# Binding a HEAT repeat protein where charge meets hydrophobic surface

How does a small helical protein fit a surface that mixes acidic, basic and oily side chains? Covering a hydrophobic patch is generally favorable, but covering a charge means stripping away its water and paying for the loss. This site on a HEAT repeat domain-containing protein from the Terrabacteria group poses that problem to a 66-residue, three-helix minibinder. All structures and binding effects here are computed predictions, not laboratory measurements.

Target sequence: MERNYYSLPKLTEKEEVLEVLKNGTYEEIMILPLSLGEFFPDWKFAQNTCLKLAEHEDPAIRANAILGLAYIARNKRILEKKLVKPVILRNLKENTDYQWRIQDAIDDIAIFLKWKIVNV

Starting binder: SNALELYAVVRFLQIAIDNPKYRKESQAFAKALEASKSLTSEQVIERAKAFYKTTKGKMAEDALAQ

Co-folded model of the target and the binder:
Amino acid sequence: MERNYYSLPKLTEKEEVLEVLKNGTYEEIMILPLSLGEFFPDWKFAQNTCLKLAEHEDPAIRANAILGLAYIARNKRILEKKLVKPVILRNLKENTDYQWRIQDAIDDIAIFLKWKIVNV
Amino acid sequence: SNALELYAVVRFLQIAIDNPKYRKESQAFAKALEASKSLTSEQVIERAKAFYKTTKGKMAEDALAQ
Repeated sequence: MERNYYSLPKLTEKEEVLEVLKNGTYEEIMILPLSLGEFFPDWKFAQNTCLKLAEHEDPAIRANAILGLAYIARNKRILEKKLVKPVILRNLKENTDYQWRIQDAIDDIAIFLKWKIVNV
Repeated sequence: SNALELYAVVRFLQIAIDNPKYRKESQAFAKALEASKSLTSEQVIERAKAFYKTTKGKMAEDALAQ
């Protein structure tokens, strides 16, 4: 069986991101936070877009928004803790089907920013 | 979806291999996955979760202890 590893779209311009938010398919919106965290130059725009998507009605999109924040932490080594930490904690508690993905993001943020989000 | 879960597994392995403390066991795990070409995506993800608890969790604890 062939393993298909996902290839993230390389998005570097705000206009491209806004187009996906406005007219993107479900899959394009679902992967958008990962592309932002991996490639987008402006860390604050990427963070704020991920935070917006962390409020989405779909739990998979919310979980990927949290992963996008972790990718920003790896690549840019900065996030706004006061904005980000409460959103991660709320999703860990409420987004029960995706807790593994959210914990993966928490571990990245611990590794790269040394934030202690959860006492365990 | 499984494709996004597999992407997360690969990215974690890259992070673990870049850490000298965990490089040897992470490379051994990556080789074992490559040798297991018959595994389904679900089986790869389940094995990755088991490895994750012993490796990435410890990497996070190491970082927080500093």

Each trial is compared with the current lead, the best design up to that point.

## Helix 3 and the target's N-terminal loop

What happens when binder helix 3 takes S41D and Y52I together? The modelled interface improves, and this variant becomes the current lead. D41 forms a salt bridge with target R3, where serine had no lasting partner. I52 only grazes target D104, giving up the tyrosine's packing against W100 and its hydrogen bonds to Q103, D104 and D107. The new charge pair may outweigh those losses, but neither change is tested alone.

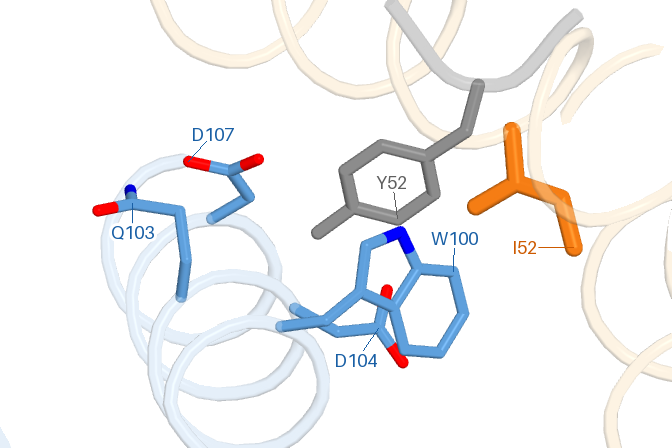
Y52I, with the old side chain in gray, the new one in orange, and target W100, Q103, D104 and D107 in blue. These views use one predicted model apiece and draw its polar contacts as dashes; some don't hold up in repeat predictions, and the text doesn't count them.

How does helix 1 respond to A3P and I15T? The variant ranks far lower and is set aside. In the current lead, A3 lies against target Y5 and Y6, sharing a backbone hydrogen bond with Y6, while I15 rests on target R74 and F112. Proline restricts the backbone and threonine offers less hydrophobic surface, but the variant cannot be placed reliably, so the cause stays uncertain.

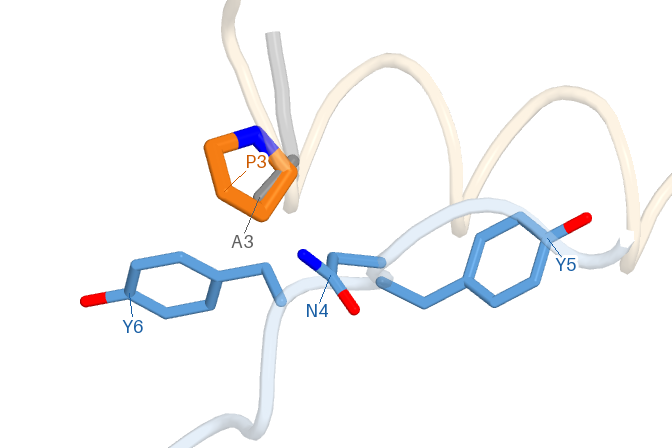
A3P, superimposed on the earlier design's pose, beside target N4, Y5 and Y6.

Does exchanging one positive residue for another, K56R in helix 3, matter? It is predicted to be strongly beneficial and is carried forward. Like lysine, R56 pairs with target D104 and D108 and lies against D107, though it leaves I111. Elsewhere, binder K53 gains a salt bridge to D104 and binder R11 meets target Y71, while binder E5 loses target R101. Arginine's broad charged group may suit this acidic patch, at least in this design.

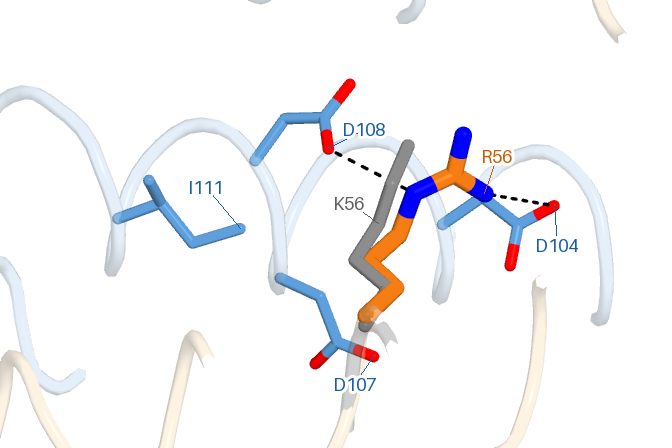
K56R among target D104, D107, D108 and I111.

What about L39A, in the loop before helix 3? The modelled interface deteriorates sharply, so leucine stays. L39 hydrogen-bonds to target R3 through its backbone, which alanine could also do, yet the variant has no dependable binding position. That contact does not explain the loss; perhaps the leucine side chain holds the binder's own loop in shape.

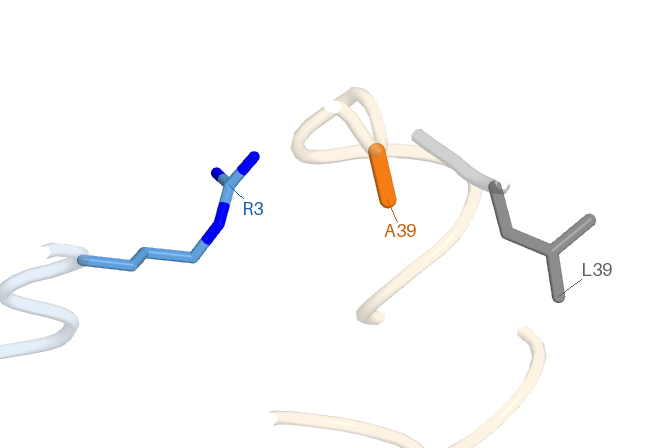
L39A next to target R3.

Suppose E34R in helix 2 accompanies the reversal R56K: where does that rank? It scores far below the current lead, and neither change is kept. R34 loses the glutamate's contact with target M1. K56 retains the arginine's partners, but binder K53 loses its bridge to target D104, even as binder E5 and K49 engage target R101 and W100. The reversal plausibly contributes, given the earlier result at 56, while the part played by E34R is unknown.

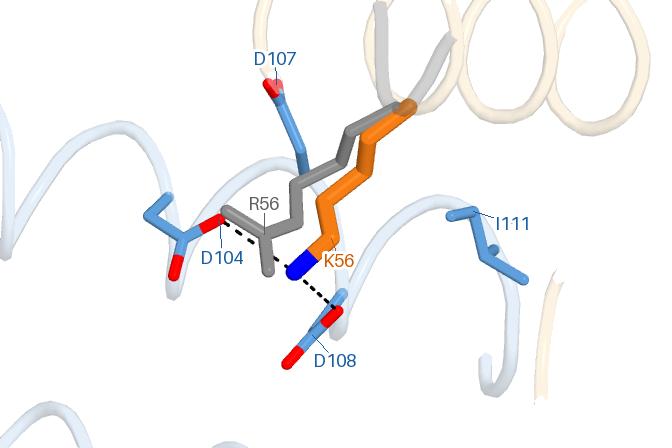
R56K with target D104, D107, D108 and I111.

## The faces of helices 1 and 3

What follows from A8L in helix 1 with S36D in the loop? The pair is predicted to bind more tightly and becomes the current lead. Where alanine made no consistent contact, L8 reaches target L67 and R101, while D36 gives up a backbone hydrogen bond to target R3. Binder E5, Y7 and R11 gain contacts with target R101, Y71 and D108, respectively, although L4 and Y7 lose others. Filling space beside L67 is a likely benefit, but the trial does not isolate it.

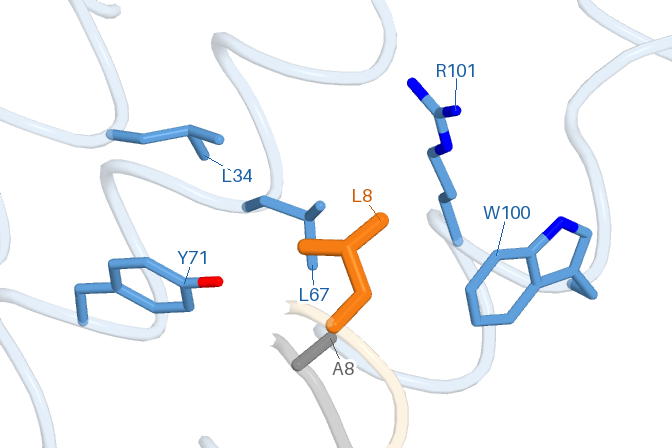
A8L near target L34, L67, Y71, W100 and R101.

How do K49W and A63K, both in helix 3, fare? They are predicted to be strongly deleterious and are dropped. In the current lead, K49 leans on target W100 and A63 on target I111. No trustworthy arrangement emerges for the variant, so we can only infer that tryptophan crowds its neighbor or that a long, charged lysine fits poorly against isoleucine.

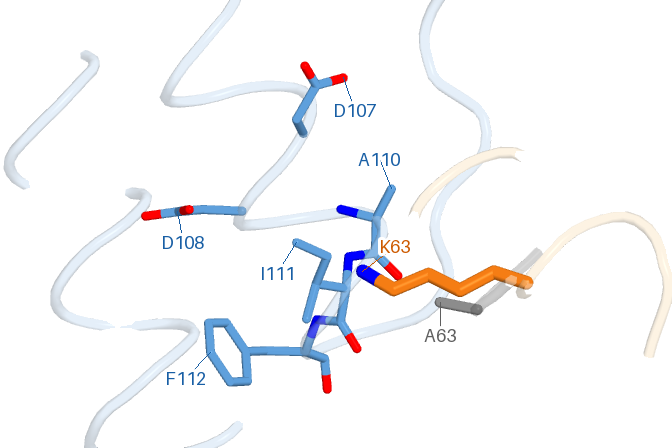
A63K, overlaid on the earlier design's pose, near target D107, D108, A110, I111 and F112.

What if two glutamates are replaced, through E5R and E34A? The design ranks far lower, and the current lead stands. Binder E5 had formed a salt bridge with target R101, whereas E34 had no regular partner in this lead. Turning an attraction into a repulsion is the natural suspect, although the variant's placement is too uncertain to confirm it.

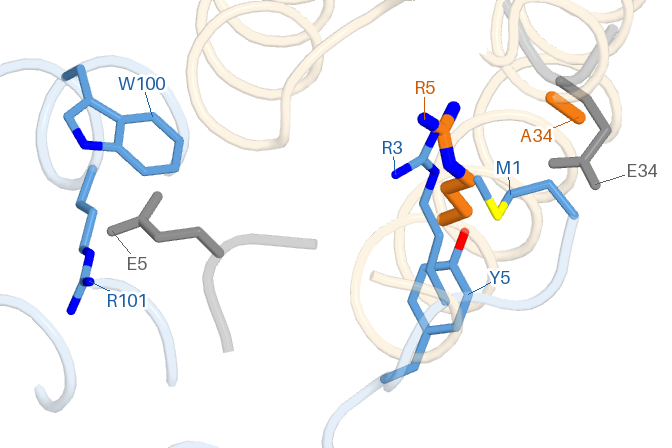
E5R and E34A, laid onto the earlier design's pose, with target M1, R3, Y5, W100 and R101.

What does I15N do on its own in helix 1? Predicted binding becomes much weaker, so isoleucine remains. N15 still touches target R74 and F112, and even adds a hydrogen bond to R74. The aromatic ring and the arginine's hydrocarbon stem apparently prefer a nonpolar neighbor. An added hydrogen bond need not repay the cost of taking an amide out of water.

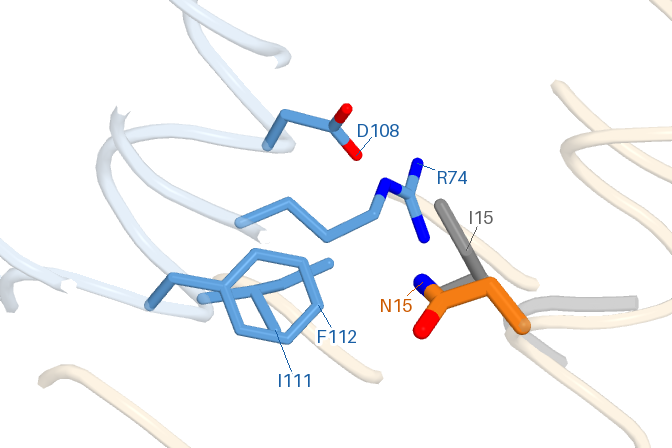
I15N beside target R74, D108, I111 and F112.

## The target's acidic patch

Where does R56K land when paired with A3T? The combination is predicted to be neutral and is not adopted. T3 keeps the backbone bond to target Y6 and extends its packing to N4 and Y5. R56 had been bridging target D104 and D107, and K56 bridges D104 and D108 instead. Either lysine is adequate in this setting or the two changes offset each other.

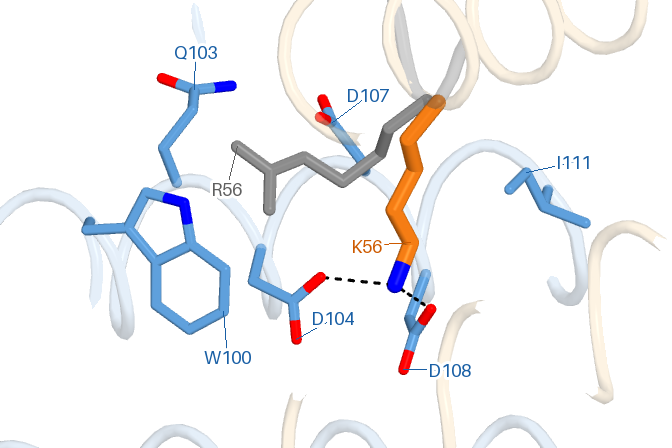
R56K facing target W100, Q103, D104, D107, D108 and I111.

What is the effect of giving helix 3 a small side chain with G57S? The variant scores below the current lead, which keeps its glycine. Both residues merely brush target D107, so the contacts offer no explanation.

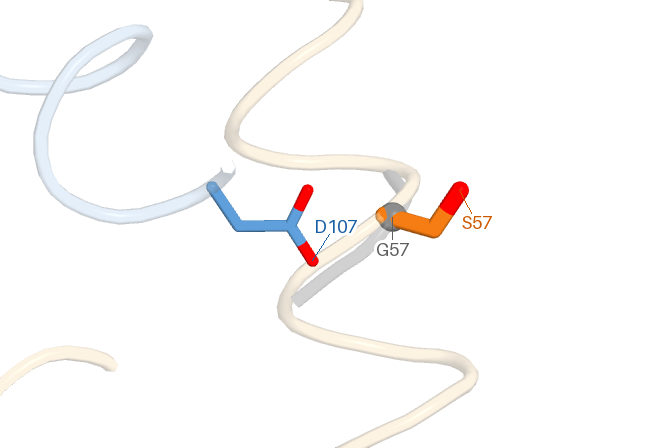
G57S alongside target D107.

And if M59R joins G57S? The modelled interface deteriorates greatly, and the pair is discarded. R59 stays against target I111, as methionine did, and adds a salt bridge to D108, while S57 has no persistent contact. However, binder R11 loses its own bridge to D108, and binder A60 and L64 lose target D107 and A110. Since this ranks worse than G57S alone, arginine seems to add a cost, perhaps by competing for an acid that already has a partner.

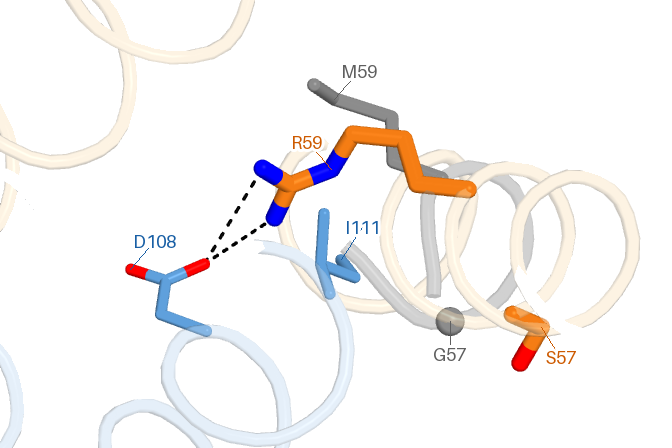
M59R and G57S with target D108 and I111.

How does the binder take L39V together with R56M? It is predicted to bind more weakly, and the current lead is unchanged. V39 preserves the backbone bond to target R3. M56 lies against target D107 and D108 but cannot form the arginine's salt bridges, while binder F12 gains contact with target L67. Losing the positive charge is a reasonable explanation, though valine may also disturb the loop.

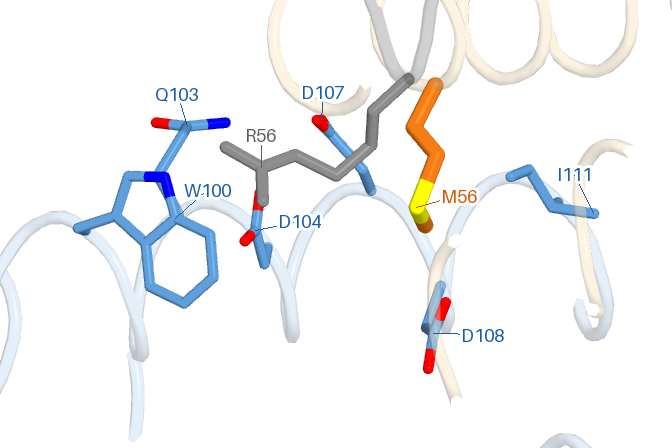
R56M amid target W100, Q103, D104, D107, D108 and I111.

## Along helix 1

What comes of placing two charges in helix 1, with L4D and F12K? The result ranks far lower and is not retained. F12 had only skimmed the target, and K12 makes salt bridges with its D104 and D108. But D4 trades the leucine's packing on target I31 for Y6, and binder A3 loses its hold on Y6, backbone bond included. An acid at a hydrophobic position may unseat the start of the helix, though either change could contribute.

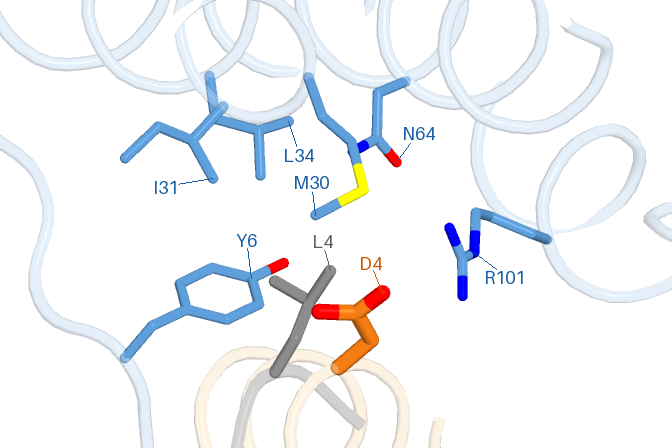
L4D near target Y6, M30, I31, L34, N64 and R101.

What would you expect from F12S with R56K? The modelled interface improves greatly, and both changes enter the current lead. S12 hydrogen-bonds to target D104, which phenylalanine hardly engaged, and K56 bridges D104 and D108 in place of D104 and D107. Binder L4, Y7 and V9 gain packing on target M30, Y6 and W100, while binder Y7, R11 and Q66 lose their links to target Y71, D108 and K114. A small polar residue plausibly suits the acidic patch better than a bulky ring. R56K brings no gain in its other pairings, which points toward serine, but F12S is never tested alone.

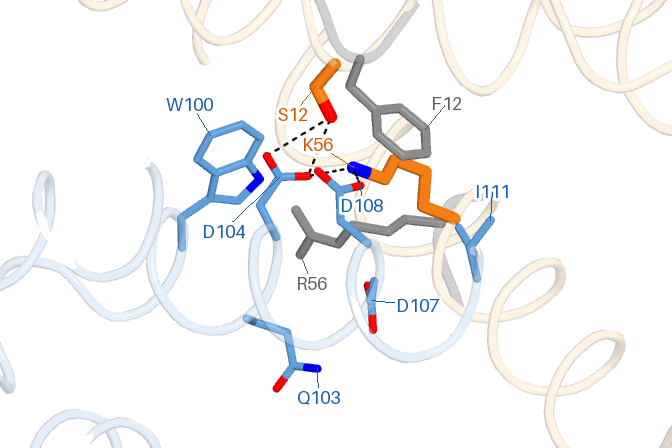
R56K and F12S with target W100, Q103, D104, D107, D108 and I111.

Do Y7R and S12G shift the balance? The variant ranks about level, so the current lead stays. R7 keeps the tyrosine's packing on target Y6 and L8 and adds a hydrogen bond to the Y6 backbone. G12 loses the bond to target D104, and binder R11 switches from target E38 to D108. Gains and losses may cancel, or small size at 12 may matter more than the hydroxyl.

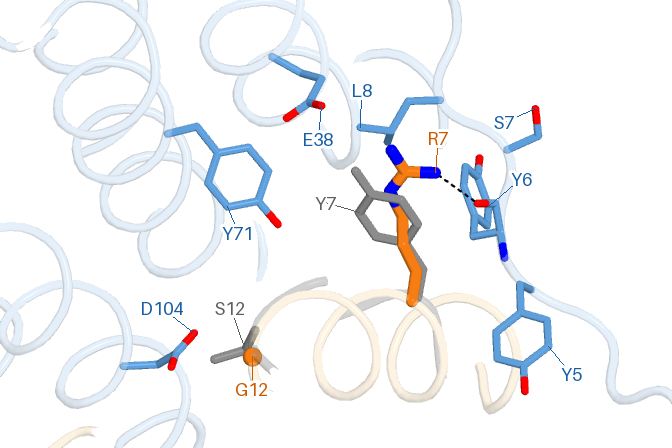
Y7R and S12G near target Y5, Y6, L8, E38, Y71 and D104.

How does A3P behave alongside Y7H? Predicted binding is essentially unchanged, and neither change is taken up. P3 keeps the backbone bond to target Y6 and packs against N4 and Y6, though no longer Y5. H7 retains target Y6 and L8 and adds a hydrogen bond to the Y6 backbone. Proline can therefore be accommodated here, which suggests that I15T drives the earlier drop, although the surrounding sequence differs.

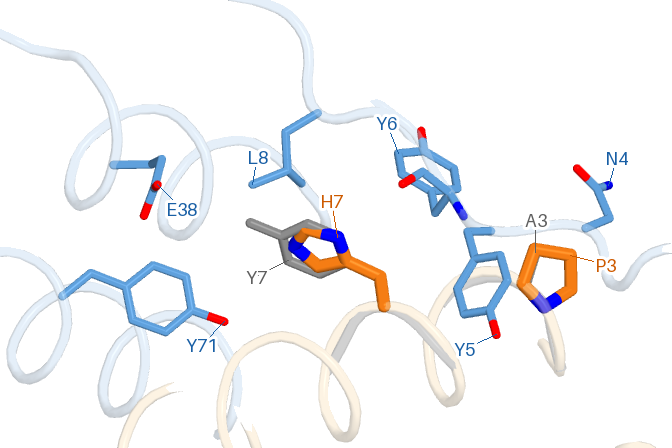
A3P and Y7H beside target N4, Y5, Y6, L8, E38 and Y71.

## The whole interface

The best design overall is the one produced by F12S with R56K. It ranks far above the start and differs from it by A8L, F12S, S36D, S41D and Y52I, with position 56 back at lysine.

Final binder: SNALELYLVVRSLQIAIDNPKYRKESQAFAKALEADKSLTDEQVIERAKAFIKTTKGKMAEDALAQ

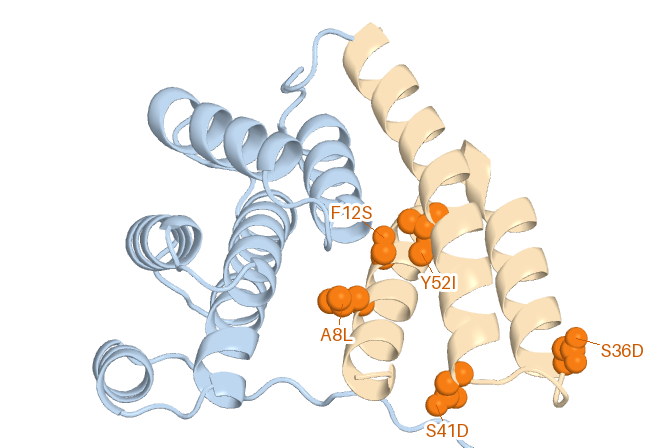
The final complex, with the target in pale blue, the binder in pale orange and the side chains that differ from the start as orange spheres.

So what does this target want? Along binder helix 1, the predictions favor hydrophobic side chains at 4, 8 and 15, facing target M30 and I31, L67, and F112, respectively. They favor a small residue at 12, beside target D104. Positions 3 and 7 accept some variety in designs that preserve contact with target Y6. Around this packing, binder E5, R11, D18 and D41 meet opposite charges on target R101, E38, R74 and R3.

In helix 3, the predictions favor a positive residue at 56 against the acidic patch, with the choice of arginine or lysine depending on context. Nonpolar M59, A63 and L64 cover the region around target I111. Binder L39 and G57 are best left alone, although their contacts scarcely reveal why.

The predictions disfavor a polar residue at 15 and, on the less certain evidence of paired changes, an acid at 4, a bulky ring at 49, or a positive charge at 5, 59 or 63. A new hydrogen bond or salt bridge has to be weighed against the packing and charge pairs it displaces.